# A helical minibinder for a DUF1987 domain

The binder covers a mixed surface of a DUF1987 domain-containing protein from Bacteroidota, where hydrophobic side chains lie between a polar loop and an acidic stretch of helix. All structures are modelled, and each gain, loss or tie in binding is a computed judgement, not a measurement.

Target sequence: MDLNEIFGKDNVIIEGTNETPEIVLNKKEGIIKFSGRSLPENPKNFYDPVKNWLSGYAENPAKSTHVTFVFDYFNTASSKMIMEIIDLIKNVEKKNSELTIDWHYQQDDEDMLEAGEDFAEVTMTTIYFHPYP

Starting design, 68 residues: SEEERRAVERRPLQYQGFFLRMDILGQKYRLREARAAGASSGEIEAIEALLAELYREYREVRAEYDAA

The two are predicted to dock like this:
């Protein structure tokens, strides 16, 4: 899918690659998911269309919004984009959407758990943590 | 409130700590990749030295944050 053409669409699935995550954006069900690896050559160019979609979604969100992160790895530049995405998503609460953010991490990956905790602190949001084998 | 004012005043330290943690994560990944690729001992030691410095900086920022 052309990332420049996703704005406003009801159901967007961006296929993951070895260096970019799979992204699910479902307006009707309020489902937002990021999974895999994030090492895009230009993180701003990769994430800007997603941030634009989220800004539009937050103006008229589903009754409940469920955000899921399942990262294997992400670089520092991606971490800035993820922080901004969480800040954008928080705006759904201003429109009375019930927001839930779930962070999944491999059970022996202490660094990924700590990263999720750092995101919760820096964005001042509640994030639920789910280890997997 | 006093809690809200304190949180605003600590914000720059909070961001500094956050990005230091992300840099540490990145260097740990770099170290793992370098070892898997058979990098020289000098290259490995350089990454380890950077990690040690980043950990030291993080501890300083965290201590200042907690004391603020």
């Amino acid at each position: 899918m052309d990332l420049n053409e996703i704005f406003g669409k009801d159901n967007v699935i961006i296929e993951g690659t070895n260096e970019t995550p799979e992204i699910v954006l479902n307006k009707k069900e309020g489902i937002i998911k990021f999974s895999g690896r994030s090492l895009p050559e230009n993180p701003k160019n990769f994430y800007d269309p997603v941030k634009n979609w989220l800004s539009g979604y937050a103006e008229n969100p589903a009754k409940s919004t469920h955000v899921t992160f399942v990262f294997d790895y992400f670089n520092t530049a991606s971490s800035k984009m993820i922080m901004e995405i969480i800040d954008l998503i928080k705006n759904v609460e201003k429109k009375n959407s019930e927001l839930t953010i779930d962070w999944h991490y491999q059970q022996d990956d202490e660094d990924m758990l700590e990263a999720g905790e750092d995101f919760a602190e820096v964005t001042m949001t509640t994030i639920y943590f789910h280890p997997y084998p | 409130s006093e809690e809200e004012r304190r949180a605003v005043e600590r914000r720059p330290l909070q961001y500094q700590g956050f990005f230091l943690r992300m840099d540490i994560l990145g260097q740990k990944y770099r170290l793992r990749e370098a070892r898997a690729a058979g990098a020289s001992s000098g290259e490995i030691e350089a990454i380890e030295a950077l990690l040690a410095e980043l950990y030291r900086e993080y501890r300083e920022v965290r201590a200042e944050y907690d004391a603020a």

The binder engages this surface through its first helix. Binder Y15, F18, F19 and M22 lie against a patch that includes target M83, A115, F119 and V122, while binder R21 and K28 face the acidic target residues D111, E114 and D118. Binder D23, L25 and Y29 reach the target's Y73–T76 segment. Every substitution is in the binder, and each candidate is made from, and compared with, the best design so far.

## The acidic helix and the hydrophobic patch

The first candidate carries R21Y, and its predicted affinity falls. Arginine forms salt bridges with target E114 and D118, whereas tyrosine hydrogen-bonds to D111 and E114; binder L25 also loses contact with target F74. Neutral hydrogen bonds seem a poor exchange for a positive charge among these carboxylates.

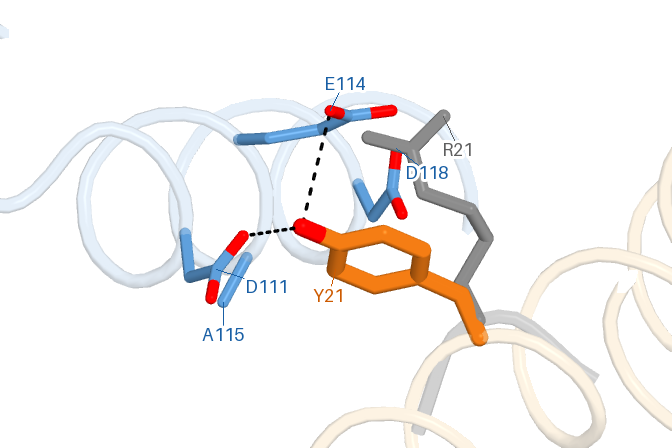
R21Y beside target D111, E114, A115 and D118, with the old side chain in gray, the new one in orange and target residues in blue. Each close-up shows one of several predicted models, with close polar atoms joined by dashes; the text follows the consensus of the predictions, so the two can differ.

The F19E/K28Y/Y29L variant shows greatly reduced predicted binding, and no reliable placement emerges. It gives up F19's packing on target K80, K28's salt bridge with D111, and Y29's contacts with target R37 and Y73. These losses cannot be weighed separately.

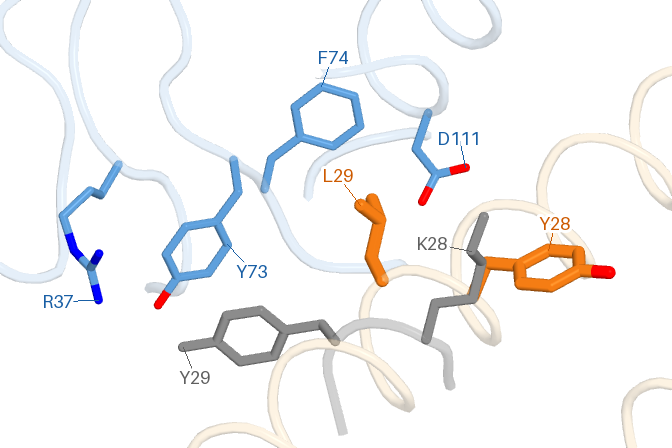
Y29L and K28Y with target R37, Y73, F74 and D111.

F18M is predicted to impair binding severely. The original ring rests against target D118, F119 and V122, and with methionine the complex cannot be modelled with confidence. Since methionine is also hydrophobic, the site probably needs the broad, rigid shape of the ring.

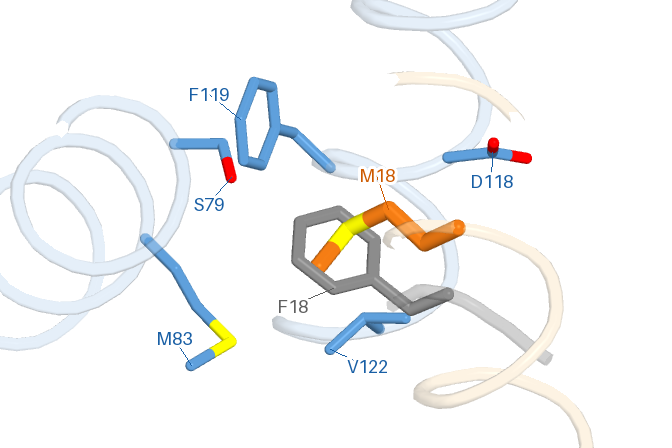
F18M with target S79, M83, D118, F119 and V122.

With D23L and L25W, the modelled complex forms far less readily. L23 lies against target T76 but cannot keep aspartate's hydrogen bond. W25 retains leucine's contacts with target F74 and D111 and adds Y73 and M112. The wider contact does not explain the decline, and neither substitution can be singled out.

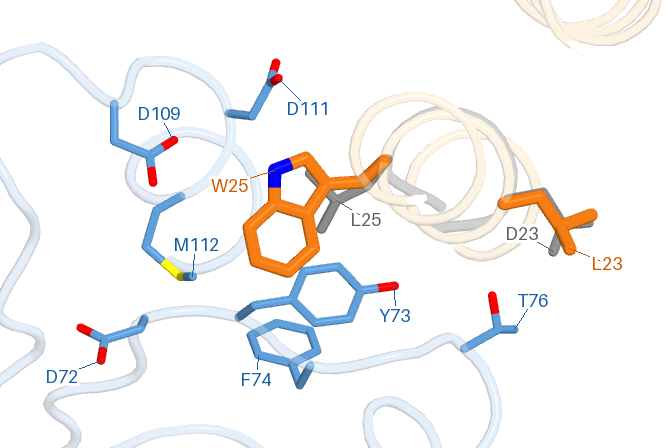
L25W and D23L near target Y73, F74, T76, D111 and M112.

For F18W, F19Y and M22A together, predicted affinity drops steeply and the binder's position becomes uncertain. Both rings grow, while alanine removes a side chain that spans target F74, T76, S79 and A115. Crowding, a cavity or both could be responsible.

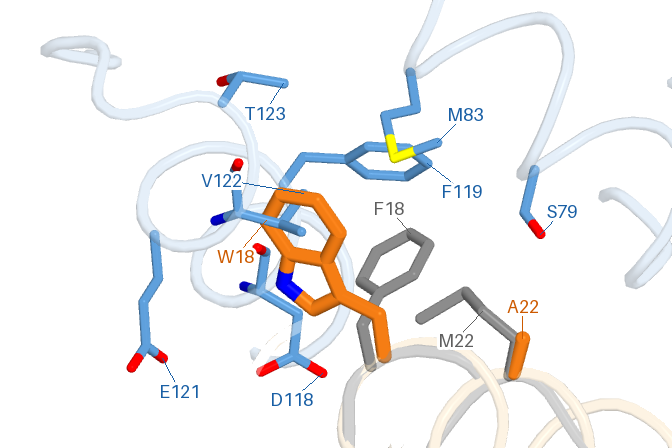
F18W and M22A, laid onto the earlier design's pose, near target S79, M83, D118, F119 and V122.

The F19Q/L25R/R62A variant shows weaker predicted binding. Q19 loses the contact with target K80, and A62, on the second helix, loses a marginal one with E121. R25 stays against target F74 and D111 and hydrogen-bonds to the F74 backbone. Elsewhere, binder M22 gains contact with target D118, while binder K28 stops packing against D111. Lost packing may outweigh the new contacts.

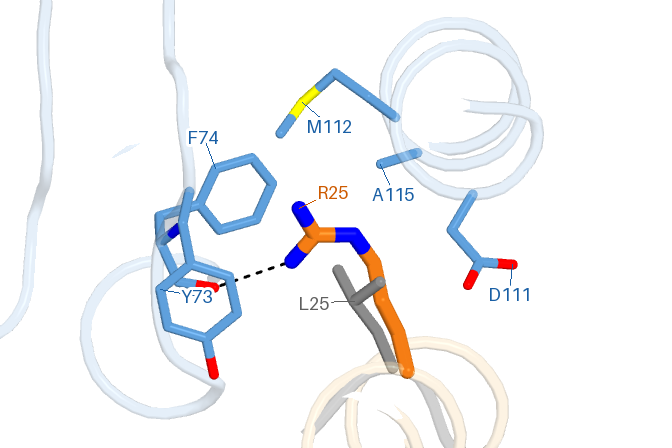
L25R with target Y73, F74, D111, M112 and A115.

Y15V with L25D is expected to impair binding greatly, and yields no dependable pose. Valine shortens a side chain that covers target M83 and V122. Aspartate puts a negative charge where leucine touches target F74 and D111, so repulsion from D111 is plausible, though this pair does not isolate it.

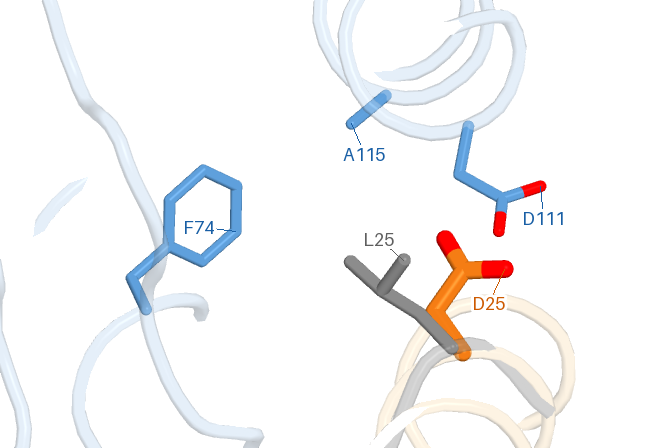
L25D with target F74, D111 and A115.

## Around target D111 and T76

Upon K28S, the modelled complex forms less readily. Lysine lies along target D111 and forms a salt bridge with it, whereas the short, neutral serine only grazes it. The position appears to need both reach and positive charge.

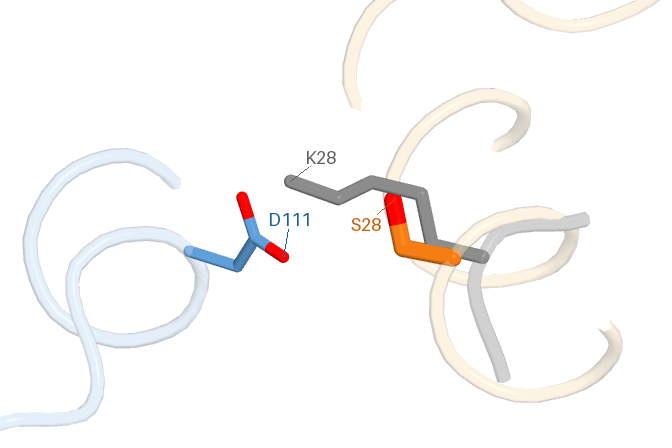
K28S beside target D111.

The next candidate combines G26E and E45R, and predicted affinity rises. Glycine only brushes target Y73, but glutamate hydrogen-bonds to both the side chain and the backbone of target T76. Binder M22 also trades contact with target F74 for D118. Position 45, on the second helix, has no lasting target contact before or after, so E26 is the likelier contributor, though it is not tested alone. Both substitutions are carried forward.

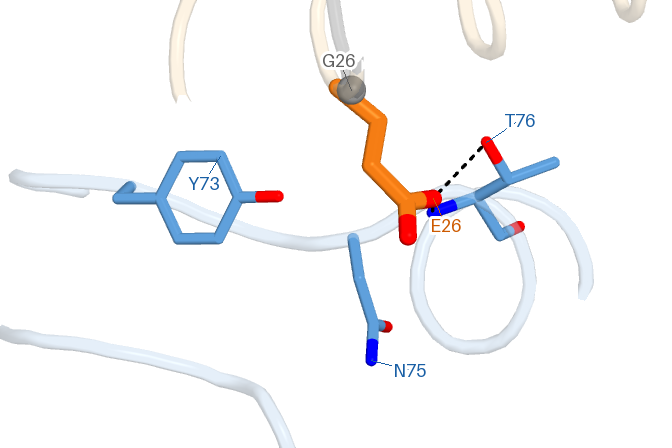
G26E with target Y73, N75 and T76.

The F18E/R21Y variant shows much weaker predicted binding, with no convincing pose. F18, which now also touches target M83, gives way to a carboxylate near target D118, and R21's salt bridges are removed. Both changes plausibly conflict with this hydrophobic, acid-lined site.

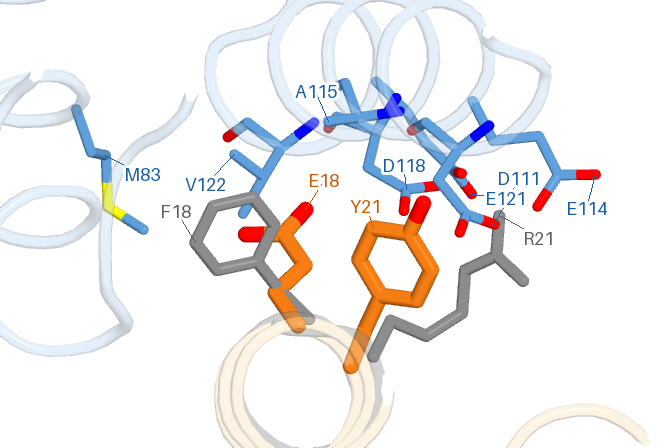
F18E and R21Y, laid onto the earlier design's pose, near target M83, D111, E114, D118 and V122.

K28E is predicted to impair binding severely. The salt bridge with target D111 is replaced by two negative charges close together. Reversing the charge appears costlier than removing it with serine, as electrostatic repulsion would suggest.

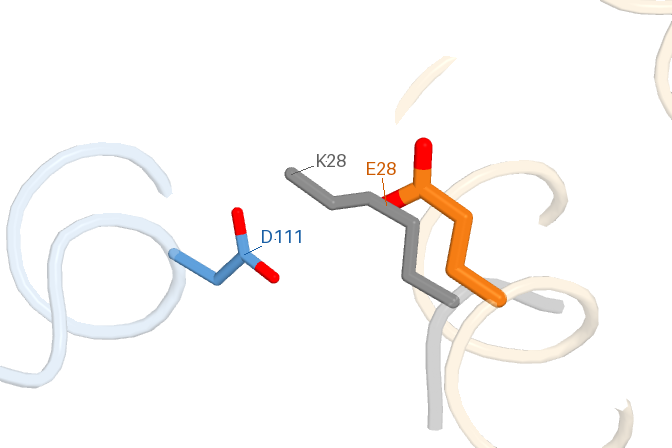
K28E beside target D111.

## The patch around target M83 and its margins

With F18V and F19V, the modelled complex forms far less readily and has no trustworthy geometry. Together the rings cover target K80, M83, D118, F119 and V122. Valine is probably too short to fill that space, and its branched shape is also less favorable in a helix.

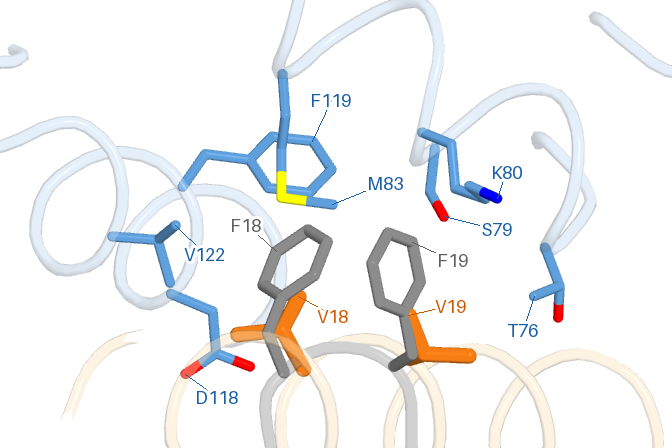
F18V and F19V near target K80, M83, D118, F119 and V122.

For F19L, E26K and Y29F together, predicted affinity falls sharply, and the binder cannot be placed reliably. The candidate removes the ring against target K80 and M83, the carboxylate bonded to T76, and the hydroxyl available to target R37. Any of these could contribute.

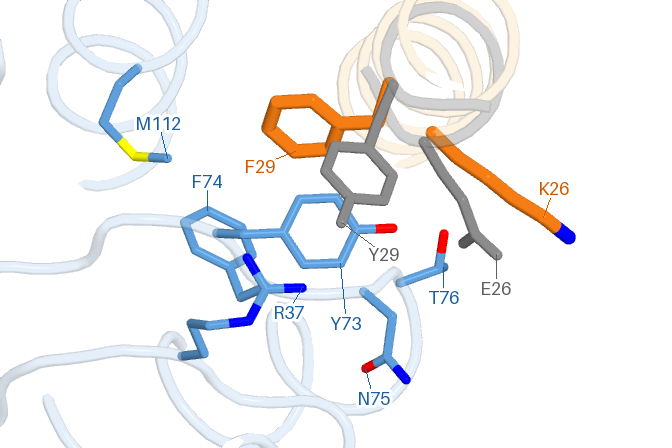
Y29F and E26K near target R37, Y73, N75 and T76.

The Y15V variant shows essentially unchanged predicted binding and is not carried forward. Tyrosine covers target M83 and V122, while valine only skims V122, so this packing seems dispensable. That points to L25D as the main liability in the earlier pair, although the parent design differs.

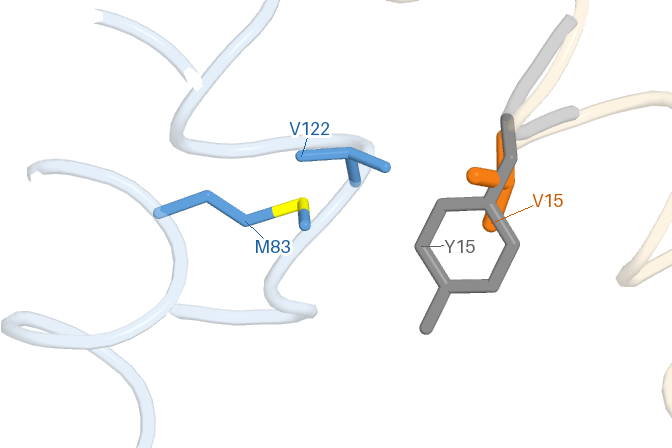
Y15V with target M83 and V122.

The combination F18Y/F19Q/R21N is expected to impair binding greatly, and gives no secure pose. It adds a hydroxyl within the hydrophobic patch, makes position 19 polar and removes the charge facing target E114 and D118. Their separate effects are unresolved.

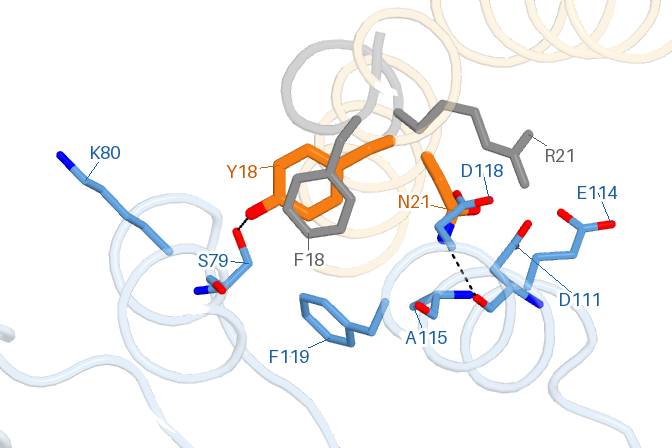
F18Y and R21N near target K80, E114, D118 and F119.

Upon F18Y, R21H and M22S, the modelled complex forms much less readily, again without a dependable placement. Histidine is shorter than arginine and mostly neutral, and serine cannot match methionine's reach across target T76, S79, A115 and D118. Because F18Y never appears alone, its own cost is unknown.

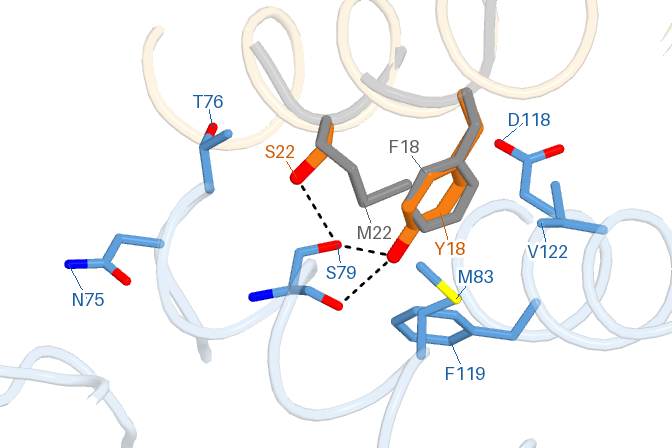
F18Y and M22S near target T76, S79, M83, D118 and F119.

With F19L alone, predicted affinity declines. Leucine still touches target K80 but no longer reaches M83, and a new contact between binder L25 and target A115 does not compensate. The larger ring seems better able to span K80 and M83.

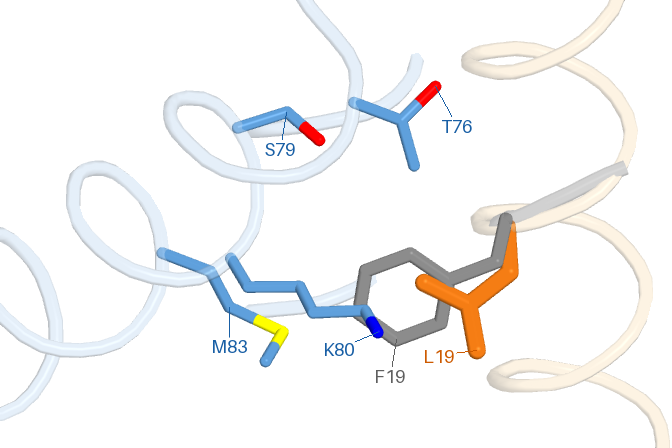
F19L with target T76, S79, K80 and M83.

## Between the acidic helix and target T76

The L25Y variant shows improved predicted binding and is carried forward. In the parent, leucine packs only against target D111. Tyrosine extends across D111, E114 and A115 and hydrogen-bonds to D118. The gain likely comes from a ring that follows the target helix and ends in a hydrogen-bond donor. Bulk alone may not suffice, since tryptophan, tested alongside D23L, leans toward target Y73 and M112 instead.

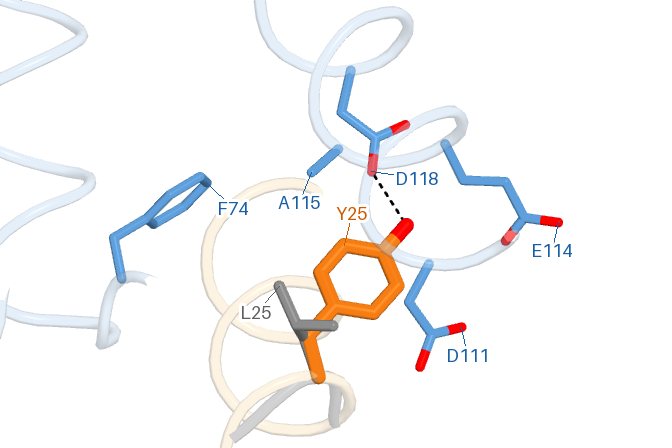
L25Y with target F74, D111, E114, A115 and D118.

Together, D23S, K28R and R30L are predicted to improve binding, and all are kept. S23 gives up aspartate's hydrogen bonds to target T76 and makes only slight contact. R28 preserves the packing and salt bridge with target D111, while position 30 has no lasting target contact with either side chain. These contacts do not explain the gain, and no single substitution can be credited.

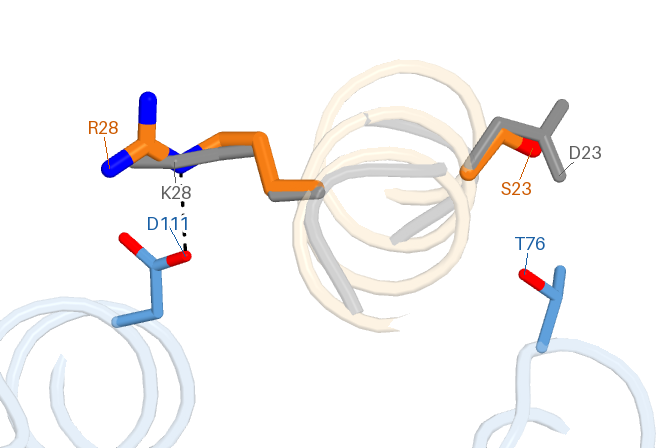
K28R and D23S with target T76 and D111.

## What the target surface favors

The best design overall carries D23S, L25Y, E26 in place of glycine, K28R, R30L and E45R. It is predicted to bind far better than the starting design, with a confidently modelled interface.

Final design: SEEERRAVERRPLQYQGFFLRMSIYEQRYLLREARAAGASSGEIRAIEALLAELYREYREVRAEYDAA

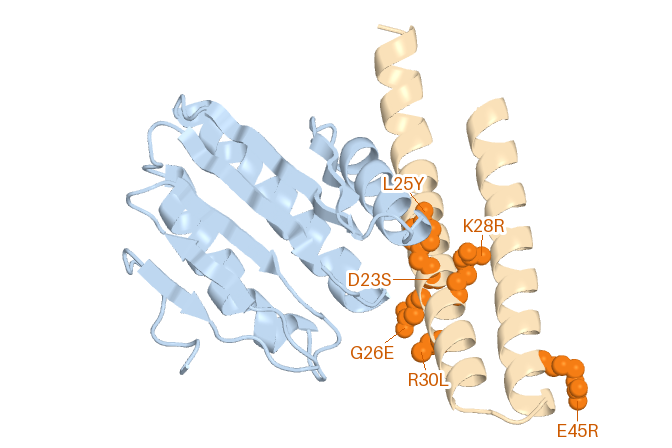
The final complex, with the target in pale blue, the binder in pale orange and side chains that differ from the start as orange spheres.

The predictions favor a hydrophobic center on the binder's first helix. Phenylalanine is preferred at 18, against target M83, F119 and V122, and at 19, against K80 and M83. M22 spans target T76 to F119, although it is only ever replaced alongside other changes. Position 15 tolerates the smaller valine.

Along the target's acidic helix, the models favor long, positive side chains: arginine at 21 for E114 and D118, and lysine or arginine at 28 for D111, which binder R32 also pairs with in the final model. Between them, tyrosine at 25 supplies both packing and a hydrogen bond to D118. At the margins, binder E26 bonds to target T76, Y29 to target R37 and R11 to the backbone of target V122, though none is tested alone.

The changes the predictions disfavor are smaller or non-aromatic residues at 18 and 19, loss of positive charge at 21 or 28, and acidic side chains facing target D111.